User: The target is a DUF3127 domain-containing protein from Elizabethkingia: MELRGILLNKSEVKTFESGFSIQEFYLDCKRFNPNTGEPIENVLKFQTSRSVVLDTLSGLSKGQNVIVSFNPQGRVYDKKDGTGKGHAQNLDAWKIEIIQNNNTSGDHVGIDEDPDLPF

The starting binder is a nanobody: QVKLEESGGGLVQAGGSLRLSCAASERLFDNYLMAWFRQAPGAEREFVAVIRWDDGGTYYADSVKGRFTISRDNAKVTVYLQMNNLKREDTAVYFCAVNIFVTGFEDDEYYQYWGQGTQVTVSS

Here is the predicted structure of the unmutated complex.
Amino acid sequence: MELRGILLNKSEVKTFESGFSIQEFYLDCKRFNPNTGEPIENVLKFQTSRSVVLDTLSGLSKGQNVIVSFNPQGRVYDKKDGTGKGHAQNLDAWKIEIIQNNNTSGDHVGIDEDPDLPF
Amino acid sequence: QVKLEESGGGLVQAGGSLRLSCAASERLFDNYLMAWFRQAPGAEREFVAVIRWDDGGTYYADSVKGRFTISRDNAKVTVYLQMNNLKREDTAVYFCAVNIFVTGFEDDEYYQYWGQGTQVTVSS
């Protein structure tokens, strides 16, 4: 699956003793209501352990426009307290393409408020 | 449904050692994380250590690095936390947890299965 978004933030790279590395990042994937022009909020968290994506992220700055290729992963599980079902999901990024900003993408970022993110 | 049972908590003097165990009721998949969290009275639950079931790779909170060691026994589906050079600030209820993804591994909101906890009390 592919989505276009603007990088809001990225975590530190977390490296396990074995050398396994993971990084998380938030994209602003907002869309606009075609009738009113109002933004439709869509802030998505991605994760990756792919070396090629980690390398791309290392050079990526907040406000840059990207195309992320990813696999959604989800599971239903039985809640510990027996009250029913829970659901867990993540977005696993395997490719990031930087969109060259020759067409005014930066102007749009300079006006928007940053969302309150966990990192 | 994964059930987790912690054991090995107790009272220990500062500078002492303690070993916690957490047994899972069923086989874990390779992509699962098994972690320890702790909660002191009046505090939020905080990350301690995690092990990847796939490669046995570990990651530690800065506050315990060099003092605590997380390890596993695949055959028993059991995780251990060896706690050395214990300090009064290590006094907490210690929880074992499983995250079925890698994302959010330091955030307790991303863990789906939890043990009931075992008390560790470090006295001076």

Where do they meet?

Model: The site is mostly strands. The binder's CDR2 lies against target F16, F20 and the turn between them. CDR3 spans the strands from target K14, I22 and E24 to Y77 and A88, while CDR1 reaches target R75. Numbering is sequential along each chain, not by an antibody scheme. All structures and outcomes here are computed predictions, untested by experiment.

User: Binder G104 in CDR3 hydrogen-bonds to target E24 through its backbone. What does G104N do?

Model: The modelled interface deteriorates. The variant has no reliable placement on the target, so its contacts cannot be read. This position may need glycine's small size or backbone freedom.

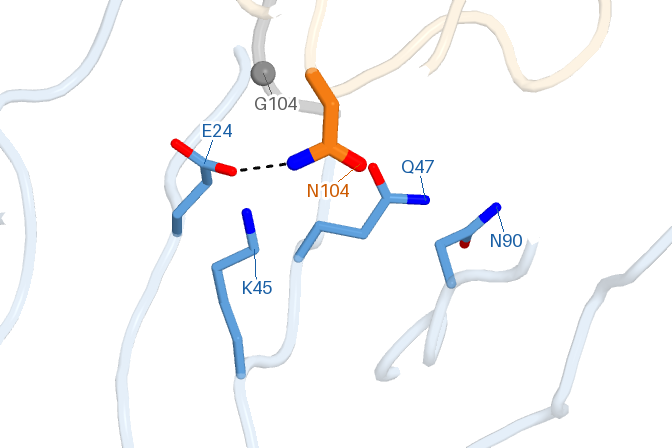
G104N beside target E24, K45, Q47 and N90, with the old side chain gray, the new one orange and target residues blue. Each close-up shows one of several predicted models, with close polar atoms joined by dashes; only those that persist from model to model count as bonds in the text.

User: Binder G57 in CDR2 only grazes target F16 and S18. What about G57P?

Model: The interface deteriorates sharply, and the prediction settles on no trustworthy arrangement. Proline restricts the backbone and removes its amide hydrogen, either of which might disturb CDR2.

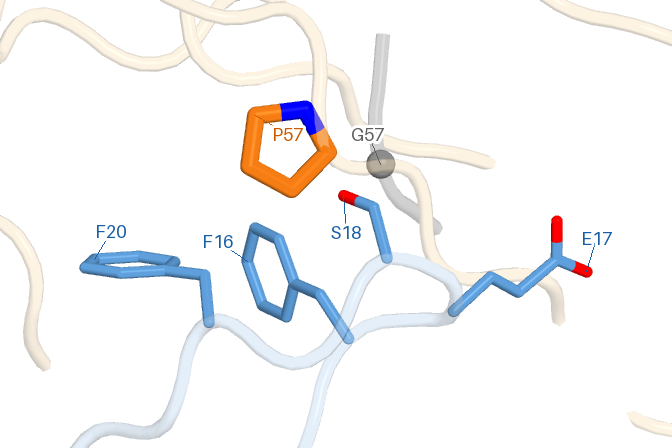
G57P with target F16, E17, S18 and F20.

User: Next door, binder T58 shares a backbone hydrogen bond with target E17. How does T58P fare?

Model: It makes the modelled interface worse. P58 keeps that bond and rests against E17, but hydrogen bonds from binder D55 to target S18 and binder G104 to target E24 disappear. The rigid ring may shift how the whole binder sits.

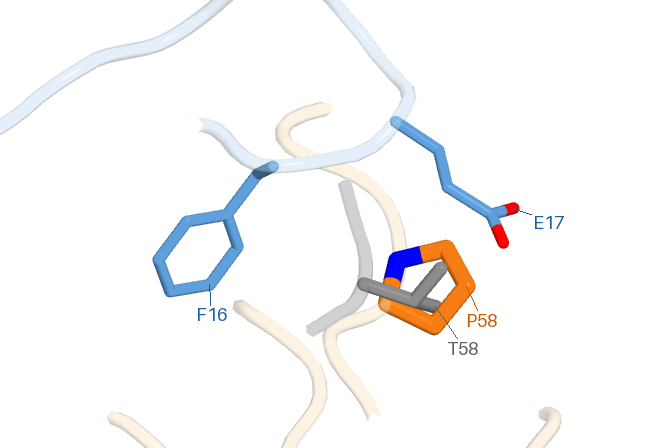
T58P with target F16 and E17.

User: Suppose both positions facing that target turn change together, as G57L and T58Y?

Model: A large deterioration follows, leaving no dependable pose. Two bulky side chains may crowd the turn, though neither can be blamed alone.

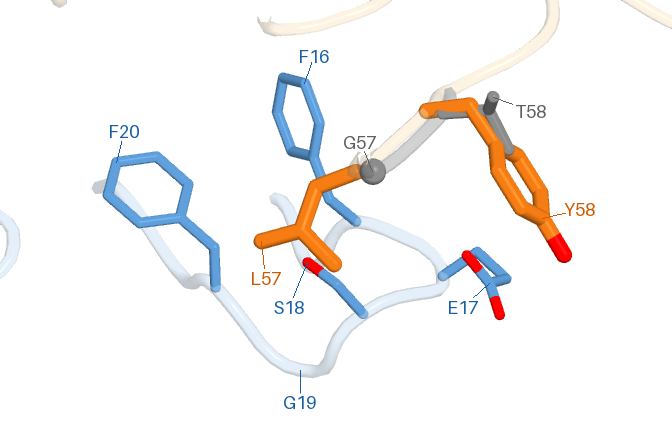
G57L and T58Y laid onto the reference's pose, with target F16, E17, S18, G19 and F20.

User: Binder Y32 touches and hydrogen-bonds to target R75, and binder F101 lies on target Q73, G74, A88, Q89 and N90. What happens with Y32F and F101Y?

Model: The modelled interface deteriorates, so the starting design remains the reference. F32 has no stable contact, while Y101 hydrogen-bonds to the backbone of target G74 and R75 and leaves Q73, Q89 and N90. Binder V102 also loses target F20 and I22, and binder T103 its bond to E24. CDR3 may be pulled out of place, but the two substitutions' effects cannot be separated.

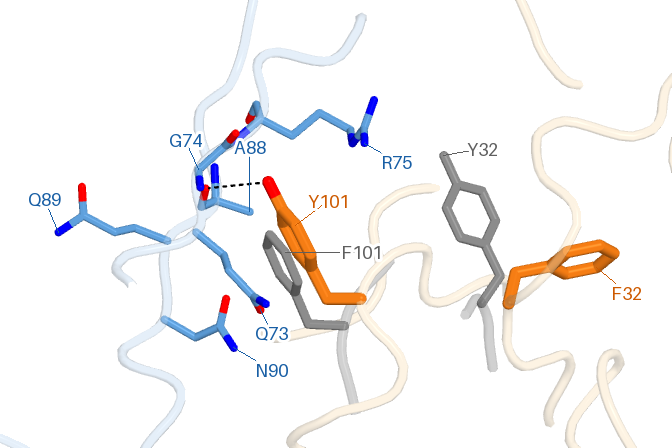
Y32F and F101Y with target Q73, G74, R75, A88, Q89 and N90.

User: Back at binder G57, with its faint contact to target F16 and S18, what does G57D give?

Model: The modelled interface improves, and this variant becomes the reference. D57 nestles against target F16, S18 and F20 and hydrogen-bonds to the backbone of E17, S18, G19 and F20. Binder Y60 also meets target E17. A short carboxylate suits the backbone amides of a turn, which proline and leucine side chains cannot bond to. That probably outweighs the losses, including the hydrogen bonds from binder D55 and G104.

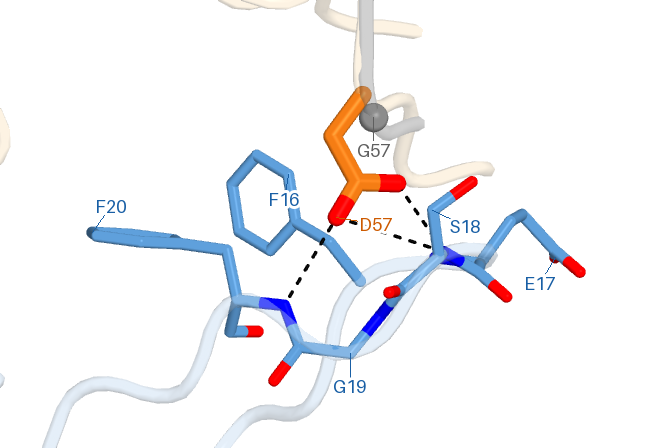
G57D with target F16, E17, S18, G19 and F20.

User: Binder T58 pairs with the backbone of target E17, and binder I100 touches target R75 and A88. What comes of T58R with I100F?

Model: The pair improves the interface and joins G57D in the reference. R58 keeps the backbone bond and adds a salt bridge to E17. F100 lies against target R75 and Y77, and binder G104 regains its bond to target E24. Both charge pairing and an aromatic ring beside arginine and tyrosine are plausible gains, and this variant does not distinguish them.

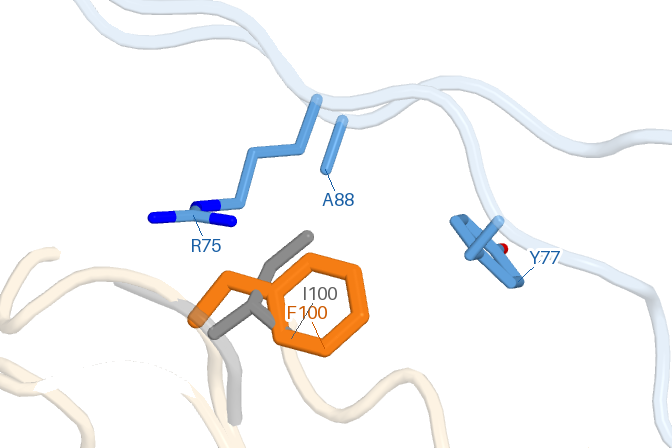
I100F with target R75, Y77 and A88.

User: With the backbone of binder G104 bonded to target E24 again, how does G104P compare?

Model: The modelled interface deteriorates. P104 touches E24 but has no amide hydrogen to donate, and binder T103 loses its bond to E24 too. Since asparagine also does worse here, glycine's size or flexibility probably matters as well.

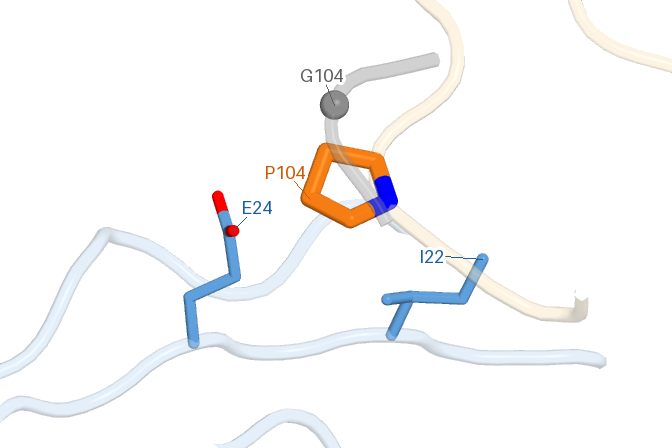
G104P with target I22 and E24.

User: Binder V102 sits against target F20 and I22. What is the effect of V102P?

Model: Here the interface improves, and V102P is carried forward. P102 keeps I22 and trades F20 for target Q47, while binder F100 gains target A88. Proline may hold this part of CDR3 in a shape that fits the strands.

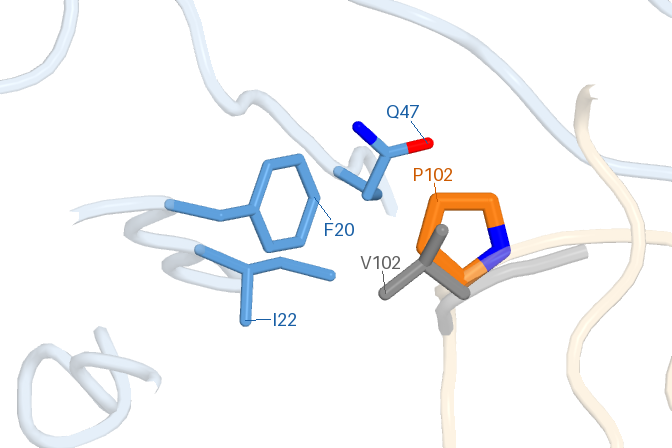
V102P with target F20, I22 and Q47.

User: Binder F29 in CDR1 leans on target R75, and binder R58 has its salt bridge and backbone bond with target E17. What about F29D plus R58T?

Model: The modelled interface is essentially unchanged, and the reference stands. D29 forms a salt bridge with R75, while T58 keeps only the backbone bond. One bridge may offset the other, or neither may matter much.

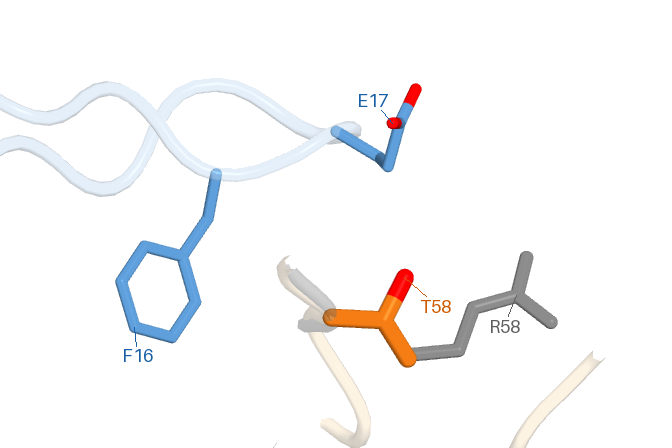
R58T with target F16 and E17.

User: Binder Q112 contacts target Y77 and A88. How does Q112V turn out?

Model: It comes out about level, so Q112 stays. V112 keeps Y77 but not A88, and binder P102 loses target Q47. Those contacts appear dispensable in this setting.

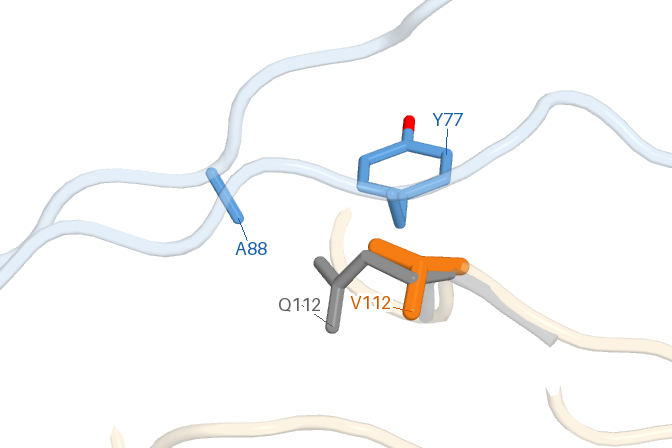
Q112V with target Y77 and A88.

User: Its neighbour, binder Y113, also rests on target Y77. And Y113T?

Model: That substitution causes the interface to deteriorate. T113 makes no lasting contact, binder F100 loses target A88, and binder P102 loses target Q47. Threonine is probably too short to replace a ring that reaches Y77 and helps seat CDR3.

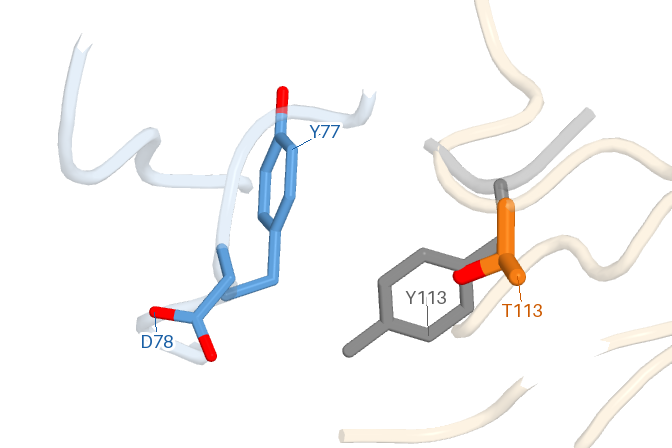
Y113T with target Y77 and D78.

User: Binder Y32 still hydrogen-bonds to target R75, and binder F101 covers target Q73, G74 and A88 through N90. What do Y32W and F101N do?

Model: Together they worsen the modelled interface. W32 touches R75 without the hydrogen bond. N101 bonds to target Q47 but keeps only N90 from the old patch. New hydrogen bonds form from binder T103 to target Q47 and binder G115 to target K80, while binder Y59, F100 and P102 lose some packing. The added polar contacts apparently fail to cover the losses, though either substitution could be responsible.

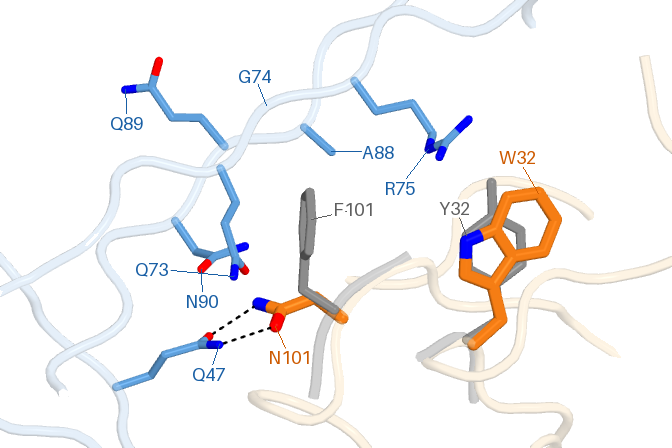
Y32W and F101N with target Q47, Q73, G74, R75, A88, Q89 and N90.

User: What about F29D alone, replacing the binder ring that leans on target R75?

Model: The interface holds steady, and the reference is kept. This time D29 only brushes R75, so its salt bridge is not dependable. The outcome is similar with or without R58T, suggesting that the bridge from binder R58 adds little.

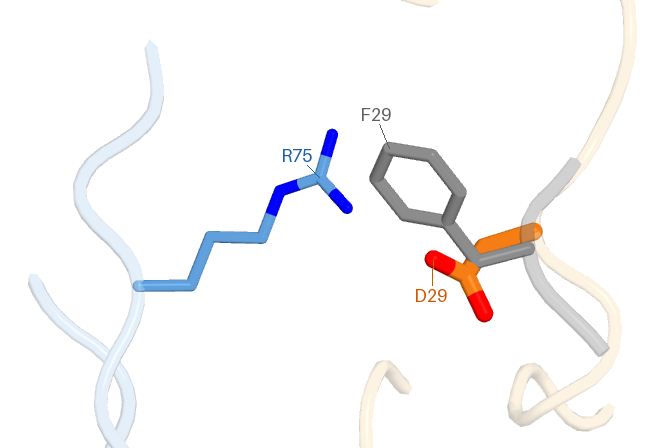
F29D with target R75.

User: And if F29G removes that side chain from beside target R75 altogether?

Model: There is no appreciable change, and F29 stays. G29 has no consistent contact, and binder F100 loses target A88. With phenylalanine, aspartate and glycine faring alike, position 29 seems peripheral.

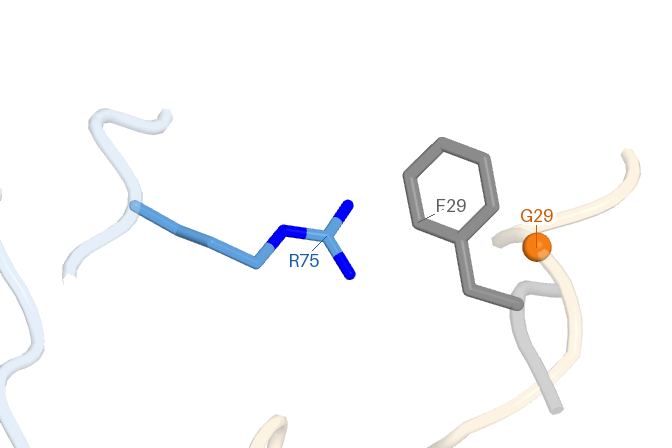
F29G with target R75.

User: Which design is best overall?

Model: The one carrying G57D, T58R, I100F and V102P, whose modelled interface is confidently predicted and greatly improved over the start. Its sequence is: QVKLEESGGGLVQAGGSLRLSCAASERLFDNYLMAWFRQAPGAEREFVAVIRWDDGDRYYADSVKGRFTISRDNAKVTVYLQMNNLKREDTAVYFCAVNFFPTGFEDDEYYQYWGQGTQVTVSS

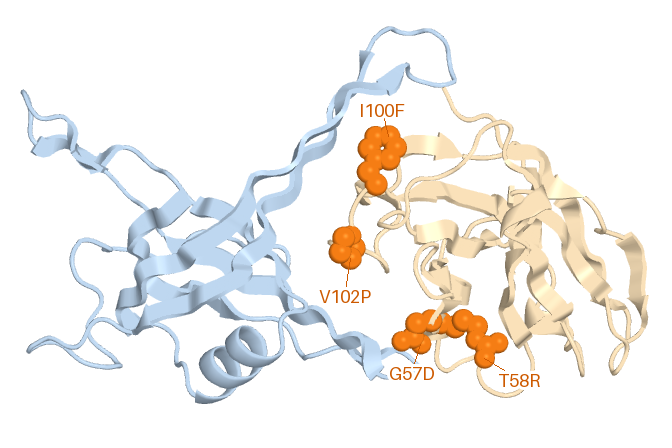
The whole final complex, with the target pale blue, the binder pale orange and side chains that differ from the start as orange spheres.

User: What does this target want from a binder?

Model: In CDR2, the predictions favor aspartate at 57 to hydrogen-bond with the target backbone from E17 to F20, while binder V50, R52 and Y59 surround target F16. Position 58 pairs with the backbone of target E17, and either arginine or threonine seems to serve.

In CDR3, they favor proline at 102 against target I22, glycine at 104 beside T103 to engage target E24, and tyrosine at 113 on target Y77. Phenylalanines at 100 and 101 cover the patch around target R75 and A88, with binder Y32 bonded to R75, though these positions change only in paired substitutions. Binder F105, E106 and Y110 also make contacts, but are never varied. Positions 29 and 112 tolerate the replacements tried.

The predictions disfavor proline at 57, 58 or 104, asparagine at 104, the bulky leucine and tyrosine pair at 57 and 58, and threonine at 113. They also disfavor both paired changes at 32 and 101, where new hydrogen bonds come at the cost of existing contacts.